The target is phosphoacetylglucosamine mutase from Verticillium, possibly just one domain of it.

Target sequence: MDAKFLAASQKHPIVEGHTFKYGTAGFRMNSDLLDGVTFRVGLLAGLRSRKLGATIGVMVTASHNPAEDNGVKVVDPQGDMLEQDWEAHATQLVNSKSHEALLETYKELAAKLKIDLSATGRVVFGRDTRPSGHKLAIALADSLDATDIQSVDSVALTFAVVEIARENKSRWFKVHVGHDSQGRLGAR

Starting minibinder: MNIIPEKEFNKMSEEDKEIYRELNEKSEKVQELFFKKGNFEAMNIFVKAIREKDIEKAYEELGYEDDEESKEILEDLYYFVREKILGE

Predicted starting complex, target first:
């Protein structure tokens, strides 16, 4: 785990010079700042899933924000908001100053919260069609893979509707939608 | 990542571009609803309802029979897709 964790974390560095706080809407900011943040939210969602023995959701969107922004928010089972104590854990992970400090904080949280890191975890994440959503989905997937959490990319609902239009041979959608029908539209 | 590559999007009529933008907006509202409800299987249920043209079955499976606000959000996308996308 340690070497795999560090290698994955190094692909998604946090942008220096910023202090982040998990708020009511999760993390929301310019998407250029979100790669490392989103990786670390995946780490939190994985811990939450193992703690509760339940599927946890992560939503990558910034409704009502300009297109250059995005956001990431954890969703507890049955749609409940993340507990206040866990907002503090999210904030602590995201503000860790090095990849090794992040790993240490992750292990300390697991121990403090009595989380068995070998327990099964499952995270489902979704996104809208913002351009940055694809790269942030990769950051989530990398964090979940590095910590052996089962992950499901539910992609954007728009993509499923376009597929239905193509299946029905709708004249509106004769444009080739070019890539990957399973949530990798636009390849890579 | 775009569902429709930018080159292909730019060839579309202004009417078709507006339909695509509205599809995105309505789809985002529905997806946000599903996550707020914590029903992580809801997307498959709703996609099936669109394919089978049976929105009432979706309400039953999602447990939305008495939730008029959620039903309105789903209906807004469902009938838009039926009429504007599928031409029905």
């Amino acid at each position: 785990m340690d070497a795999k964790f560090l290698a994955a974390s190094q692909k998604h560095p946090i942008v220096e010079g910023h202090t982040f706080k998990y708020g009511t809407a999760g993390f929301r900011m310019n998407s250029d700042l979100l790669d490392g943040v989103t990786f670390r939210v995946g780490l939190l969602a994985g811990l939450r899933s193992r703690k509760l023995g339940a599927t946890i959701g992560v939503m990558v969107t910034a409704s009502h924000n300009p297109a250059e922004d995005n956001g990431v928010k954890v969703v507890d089972p049955q749609g409940d908001m993340l507990e206040q104590d866990w907002e503090a854990h999210a904030t602590q992970l995201v503000n860790s100053k090095s990849h090794e400090a992040l790993l240490e904080t992750y292990k300390e949280l697991a121990a403090k919260l009595k989380i068995d890191l070998s327990a099964t975890g499952r995270v489902v994440f979704g996104r809208d069609t913002r351009p940055s959503g694809h790269k942030l989905a990769i950051a989530l997937a990398d964090s979940l893979d590095a910590t052996d959490i089962q992950s499901v990319d539910s992609v954007a609902l728009t993509f499923a509707v376009v597929e239905i239009a193509r299946e029905n041979k709708s004249r509106w959608f004769k444009v080739h939608v070019g890539h990957d029908s399973q949530g990798r539209l636009g390849a890579r | 990542m775009n569902i429709i590559p930018e080159k292909e999007f730019n060839k579309m009529s202004e009417e078709d571009k507006e339909i695509y933008r509205e599809l995105n907006e309505k789809s985002e509202k529905v997806q946000e609803l599903f996550f707020k409800k914590g029903n992580f299987e809801a997307m498959n249920i709703f996609v099936k309802a669109i394919r089978e043209k049976d929105i009432e079955k979706a309400y039953e499976e999602l447990g939305y029979e008495d939730d008029e606000e959620s039903k309105e959000i789903l209906e807004d996308l469902y009938y838009f897709v039926r009429e504007k996308i599928l031409g029905e």

All structures here were modeled, and the binding outcomes are predictions from those models, not measurements.

The first mutant was Asp16Glu/Leu23Glu, with the starting design as the reference. Binder Asp16 had rested against target Trp172, and Leu23 against target Thr158 and Val161. The predicted outcome was a large loss of affinity, with no reliable pose. Burying a carboxylate against that largely nonpolar helix surface was probably costly.

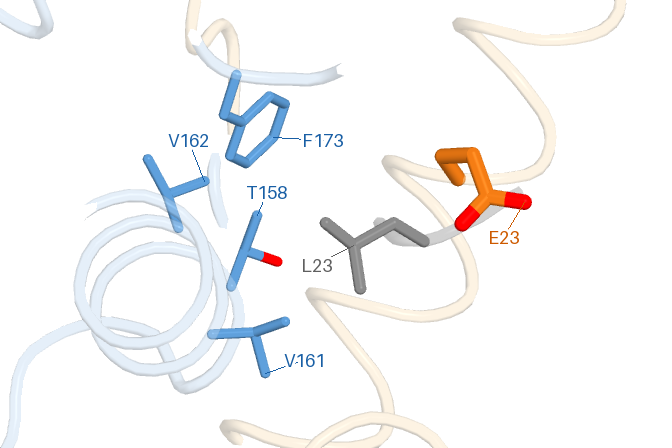
Leu23Glu overlaid on the earlier pose near Thr158 and Val161, with the old side chain gray, the new one orange and target residues blue. In every panel, a dashed line is a polar contact in that particular model; the text goes by what most predictions agree on, which may be fewer bonds.

Asp16Ala/Leu23Gln/Ile85Leu changed the same two positions plus Ile85, which touched target Trp172 and hydrogen-bonded through its backbone to Ser170. It rendered the binder far less potent in the prediction and left the pose uncertain. Even a neutral amide may have been too polar at 23, though the other edits could have contributed.

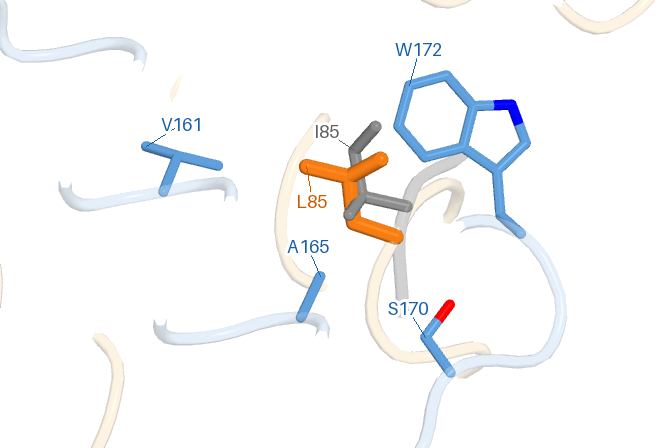
Ile85Leu overlaid on the earlier pose, near target Ser170 and Trp172.

Met1Ile replaced a residue that lay against target His134 and shared a backbone hydrogen bond with Pro131. Predicted affinity increased, and this became the reference. Ile1 kept the His134 contact but lost the hydrogen bond, while binder Gln31 traded packing on target Met59 for Leu157. The contacts did not clearly explain the gain.

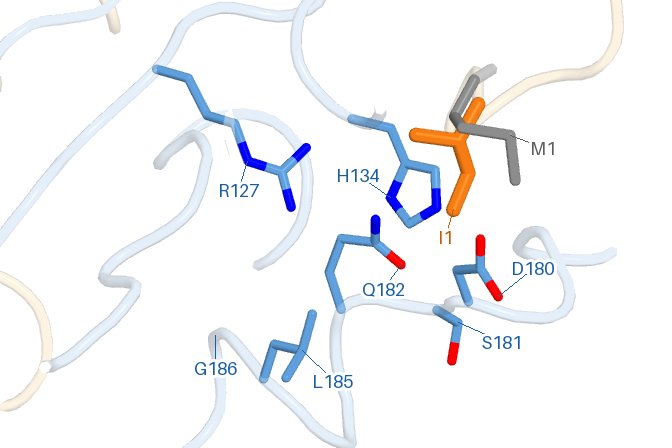
Met1Ile with target His134, Asp180 and Leu185.

In Ile3Val/Ile19Trp/Phe35Glu, Ile3 had touched target Phe159 and Val162, Ile19 had touched Arg171 and Trp172, and Phe35 had covered Gly57, Met59, Phe125 and Gly126. This variant was a much weaker predicted binder than the reference and found no convincing pose. I suspect the charge replacing a ring that had lain across the target's strands.

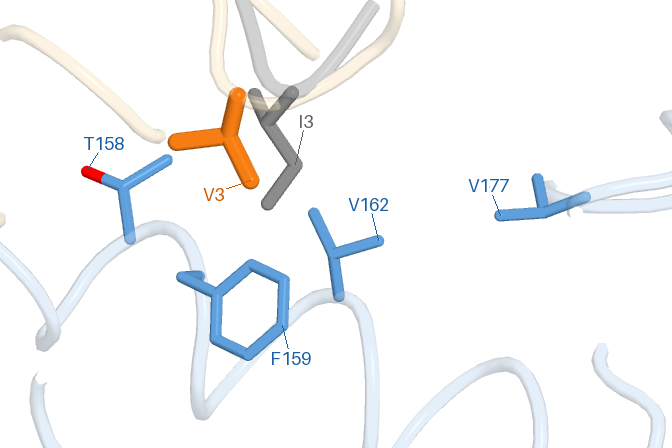
Ile3Val near target Phe159 and Val162.

Next came Glu15Ala/Phe40Leu/Ile85Arg. Glu15 had only grazed target Arg171, Phe40 had spanned Thr55, Ile56, Gly57, Val75 and Val124, and Ile85 had leaned on Trp172. The prediction was a large drop in affinity. The pose shifted, Leu40 kept only Val124, and Arg85 merely brushed Ser170. New hydrogen bonds elsewhere apparently could not make up for the lost hydrophobic packing.

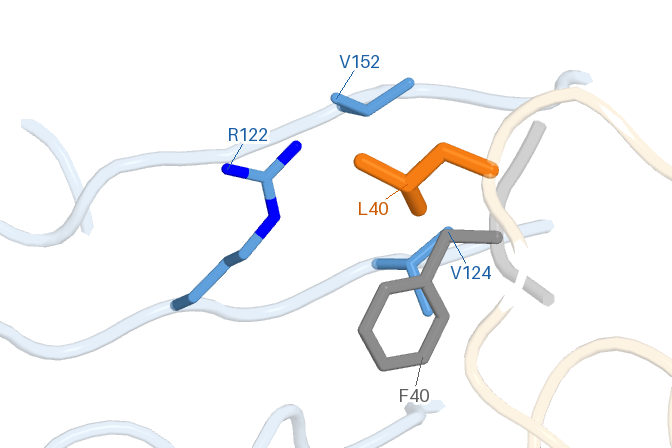
Phe40Leu near target Arg122 and Val124, with the old binder overlaid on the new pose.

Phe40Pro/Phe46Tyr/Leu86Gln altered that same loop phenylalanine, along with Phe46, which touched target Leu157, and Leu86, which touched Asn168. It made the binder much less potent by prediction, and no pose was trustworthy. Proline probably could not cover the ring's footprint, and the other two edits added polarity at packing positions.

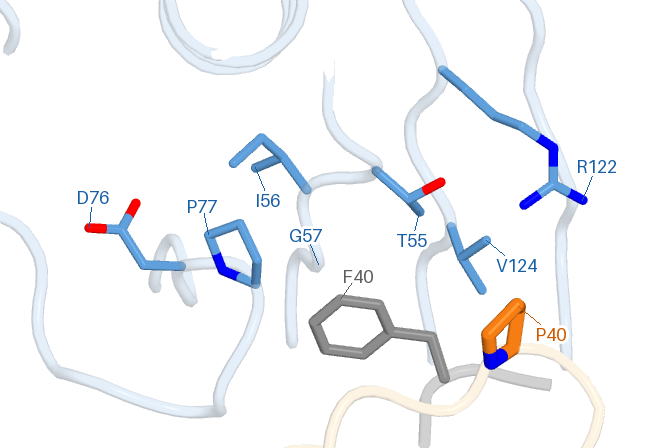
Phe40Pro overlaid on the earlier pose, near target Thr55, Ile56, Gly57 and Val124.

With Tyr20Arg/Gln31Arg/Leu86Phe, the residues replaced were Tyr20 against target Thr158 and Trp172, Gln31 hydrogen-bonded to the Val155 and Leu157 backbone, and Leu86 beside Asn168. Expected affinity fell sharply, and the complex was poorly defined. Two long cations may have been hard to fit into such enclosed sites.

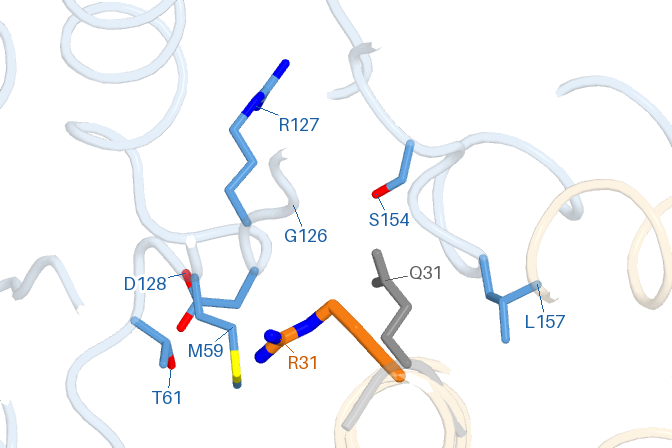
Gln31Arg among target Met59, Gly126, Arg127 and Leu157.

Glu28Phe/Gly38Ile/Arg51Gly followed. Glu28 had sat near the like-charged target Asp128, Gly38 had skimmed Gln78 and Gly79, and Arg51 had lain on Ile164 while pairing with Glu167. The variant was predicted to bind far more weakly, with no dependable pose. Any relief of repulsion was perhaps outweighed by losing the salt bridge and a flexible loop glycine.

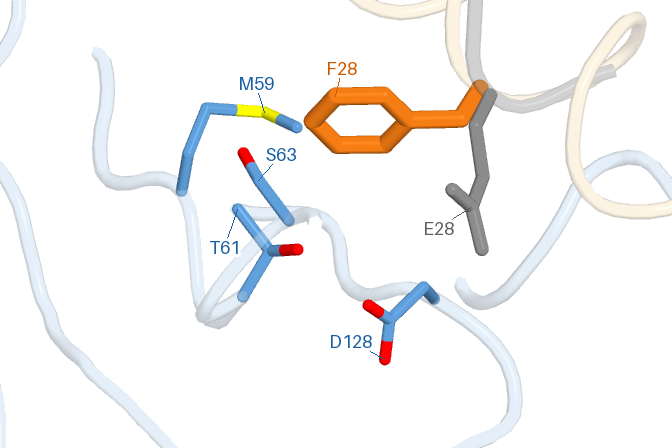
Glu28Phe near target Thr61, Ser63 and Asp128.

Gln31Met alone removed the amide that bonded to the backbone of target Val155 and Leu157. The computed result was a large loss of affinity. Met31 packed against target Ser154 and Leu157, and binder Glu32 lost its bond to Ser63. In this background, the backbone groups were probably left without a polar partner.

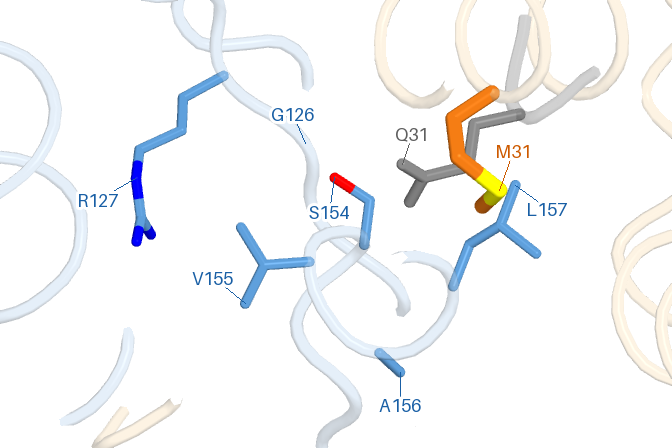
Gln31Met beside target Ser154, Val155 and Leu157.

Glu32Phe replaced a side chain hydrogen-bonded to target Ser63. It left the binder less potent in the model. Phe32 reached target Met59, but that contact seemingly did not repay the missing hydrogen bond.

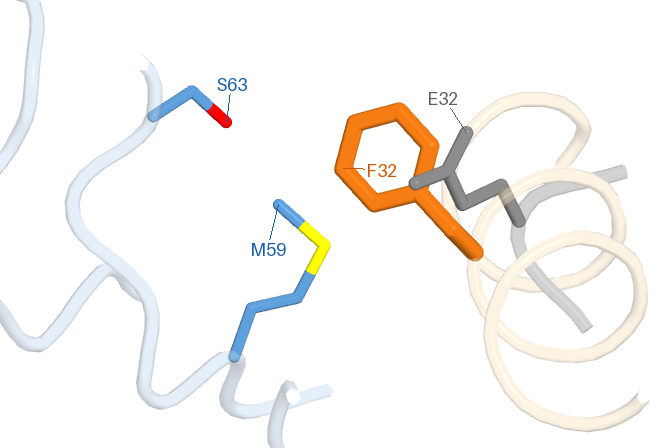
Glu32Phe with target Met59 and Ser63.

In Glu8Asn/Glu41Asp/Met43Gln, Glu8 had lacked a steady partner, Glu41 had formed a salt bridge with target Arg122, and Met43 had touched Ser154 and Leu157. Predicted affinity rose, making this the reference. Asn8 hardly touched the target and Asp41 kept the bridge. Gln43 retained the packing and added hydrogen bonds to the target Ser154 and Val155 backbone, the likeliest source of the gain, though it was not isolated.

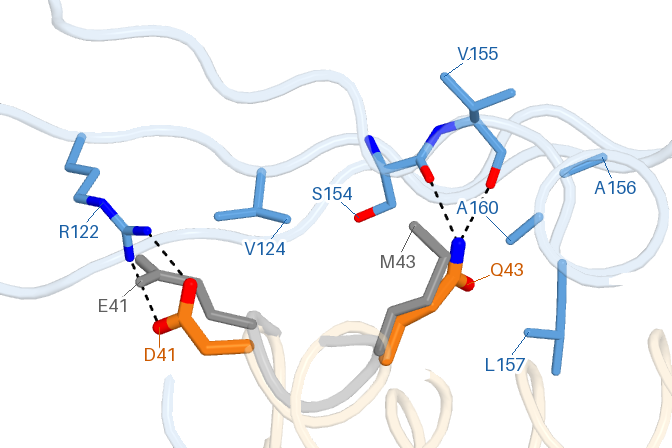
Met43Gln and Glu41Asp with target Arg122, Ser154, Val155 and Leu157.

Val30Ile/Phe35Leu/Lys36Gly changed Val30 on target Leu157, Phe35 on the strands around Gly57 and Phe125, and Lys36 at the edge of Gln78 and Gly79. It was a far weaker predicted binder than the reference. Leu35 kept most of its partners and Gly36 gained a backbone bond to target Gln78, but binder Phe40 lost Ile56 and Val75. The smaller side chain may have unsettled the neighboring ring, or glycine may have loosened the helix.

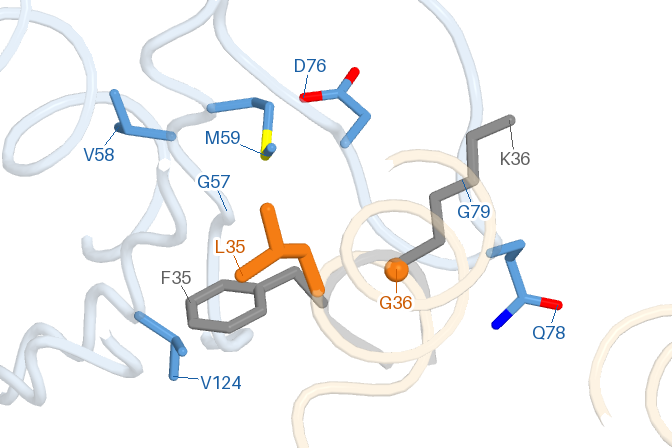
Phe35Leu and Lys36Gly near target Gly57, Met59 and Gln78, with the old binder overlaid on the new pose.

Phe46Trp enlarged a ring that rested on target Leu157. The predicted outcome was a loss of affinity. Trp46 also reached target Val161, but binder Gln31 lost Gly126 and Arg127, and Arg51 came off Ile164. The extra bulk probably nudged its neighbors out of place.

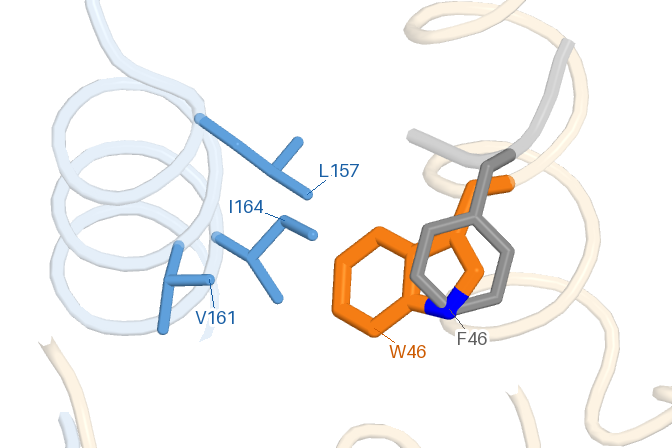
Phe46Trp with target Leu157, Val161 and Ile164.

For Pro5Ala/Leu23Lys/Asp41Glu, Pro5 had grazed target Asp180 and Arg184, Leu23 had packed against Thr158 and Val161, and Asp41 had paired with Arg122. The edits rendered the binder far less potent in the prediction, without a credible pose. Glu41 had made that salt bridge before, so suspicion fell on Lys23, another polar replacement for this leucine.

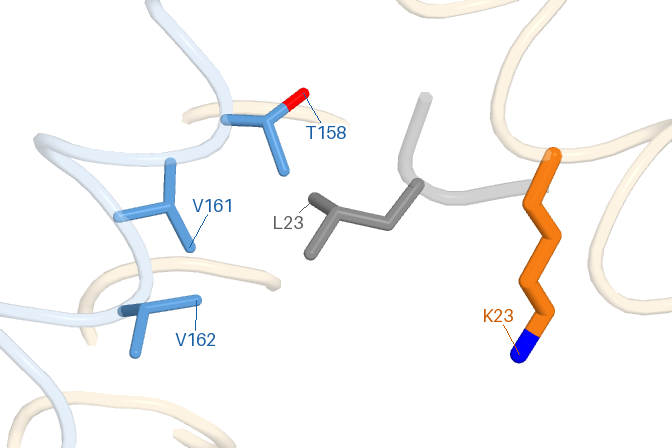
Leu23Lys overlaid on the earlier pose, near target Thr158, Val161 and Val162.

Ser27Leu changed a small residue nestled against target Leu157 and Thr158. As a result, predicted affinity fell steeply and the pose became unreliable. There was probably no room for leucine where the helices met.

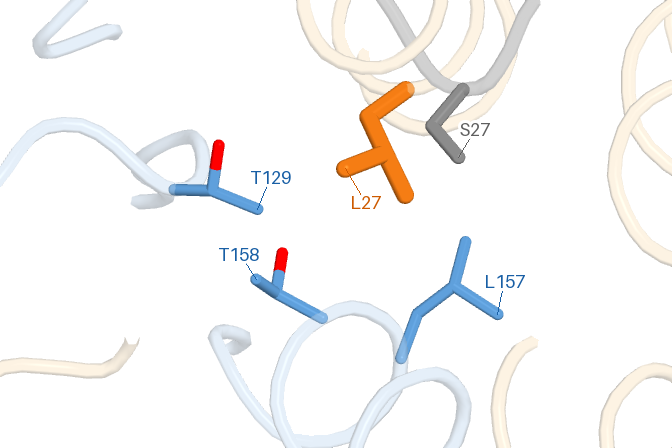
Ser27Leu near target Thr129, Leu157 and Thr158.

Ile3Val/Gln43Ile altered Ile3, which touched target Phe159, and Gln43, which bonded to the Ser154 and Val155 backbone. The variant was expected to bind much more weakly than the reference. Val3 kept Phe159 and added Val162, while Ile43 packed but could not hydrogen-bond. That supported the importance of the amide at 43.

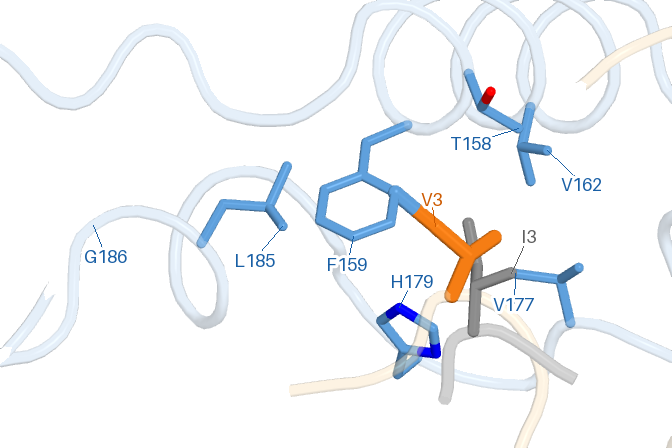
Ile3Val with target Phe159 and Val162.

In Pro5Asp/Gln31Met/Lys36Glu, Pro5 and Lys36 had made only glancing contacts, and Gln31 now lay on target Gly126 and bonded to the Arg127 backbone. The prediction was a gain of affinity, and this became the reference. Met31 packed against target Met59, Thr61, Gly126 and Arg127, and binder Glu28 and Glu32 both bonded to Ser63. Asp5 and Glu36 made little or no contact.

Gln31Met had done poorly alone. With Gln43 now satisfying the target's Val155 backbone, methionine was perhaps free to fill a different spot, although the two accompanying edits may also have mattered.

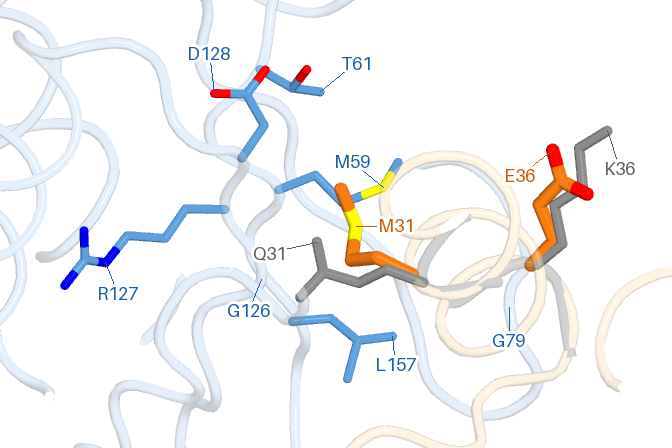
Gln31Met and Lys36Glu with target Met59, Thr61, Gly79, Gly126 and Arg127.

Asn2Ser/Glu32Lys replaced Asn2, which touched target Phe159, and Glu32, which bonded to Ser63. It made the binder more potent in the model and was kept. Lys32 preserved the Ser63 bond, and Ser2 hydrogen-bonded to target Glu163 and Arg166. Binder Ile1 and Ile3 gained backbone bonds to target Asp180 and Gly178, so a better-anchored N-terminus was a plausible explanation.

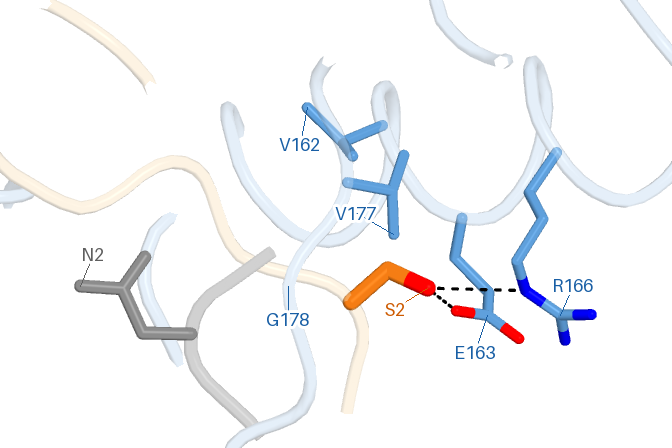
Asn2Ser near target Val162, Glu163 and Arg166, with the old binder overlaid on the new pose.

That mutant was the best overall, with a confidently modeled interface and far stronger predicted binding than the start. It carried Met1Ile/Asn2Ser/Pro5Asp/Glu8Asn/Gln31Met/Glu32Lys/Lys36Glu/Glu41Asp/Met43Gln.

Final sequence: ISIIDEKNFNKMSEEDKEIYRELNEKSEKVMKLFFEKGNFDAQNIFVKAIREKDIEKAYEELGYEDDEESKEILEDLYYFVREKILGE

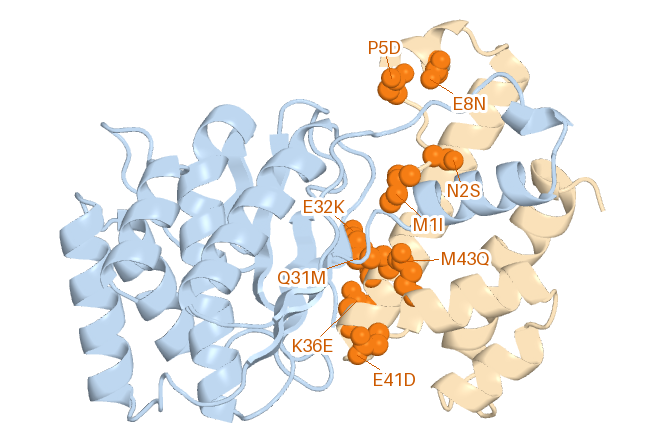
The final complex, with the target pale blue, the binder pale orange and side chains that differ from the start as orange spheres.

The predictions favor a binder that covers two target surfaces with well-fitted nonpolar side chains. Along the target helix from Leu157 to Ile164, that means leucine at binder position 23, a small residue at 27 and phenylalanine rather than tryptophan at 46. Across the target strands around Gly57, Val124 and Phe125, it means aromatic rings at binder 35 and 40. Binder Ile19, Tyr20 and Ile85 add packing on target Trp172.

Around that core, the models favor an amide at binder 43 for the target's Ser154 and Val155 backbone, with methionine at 31 favored only in a design that had that amide. They also favor a hydrogen-bonding side chain at 32 for Ser63, an acid at 41 for Arg122, Arg51 opposite Glu167, and a small polar residue at 2 for Glu163 and Arg166.

They argue against polar or charged groups in the hydrophobic core, extra bulk at 27 or 46, and shrinking either ring on the strands. The evidence is firmest for 27, 31, 32 and 46, where edits were tried singly, and more tentative for positions changed only in combination.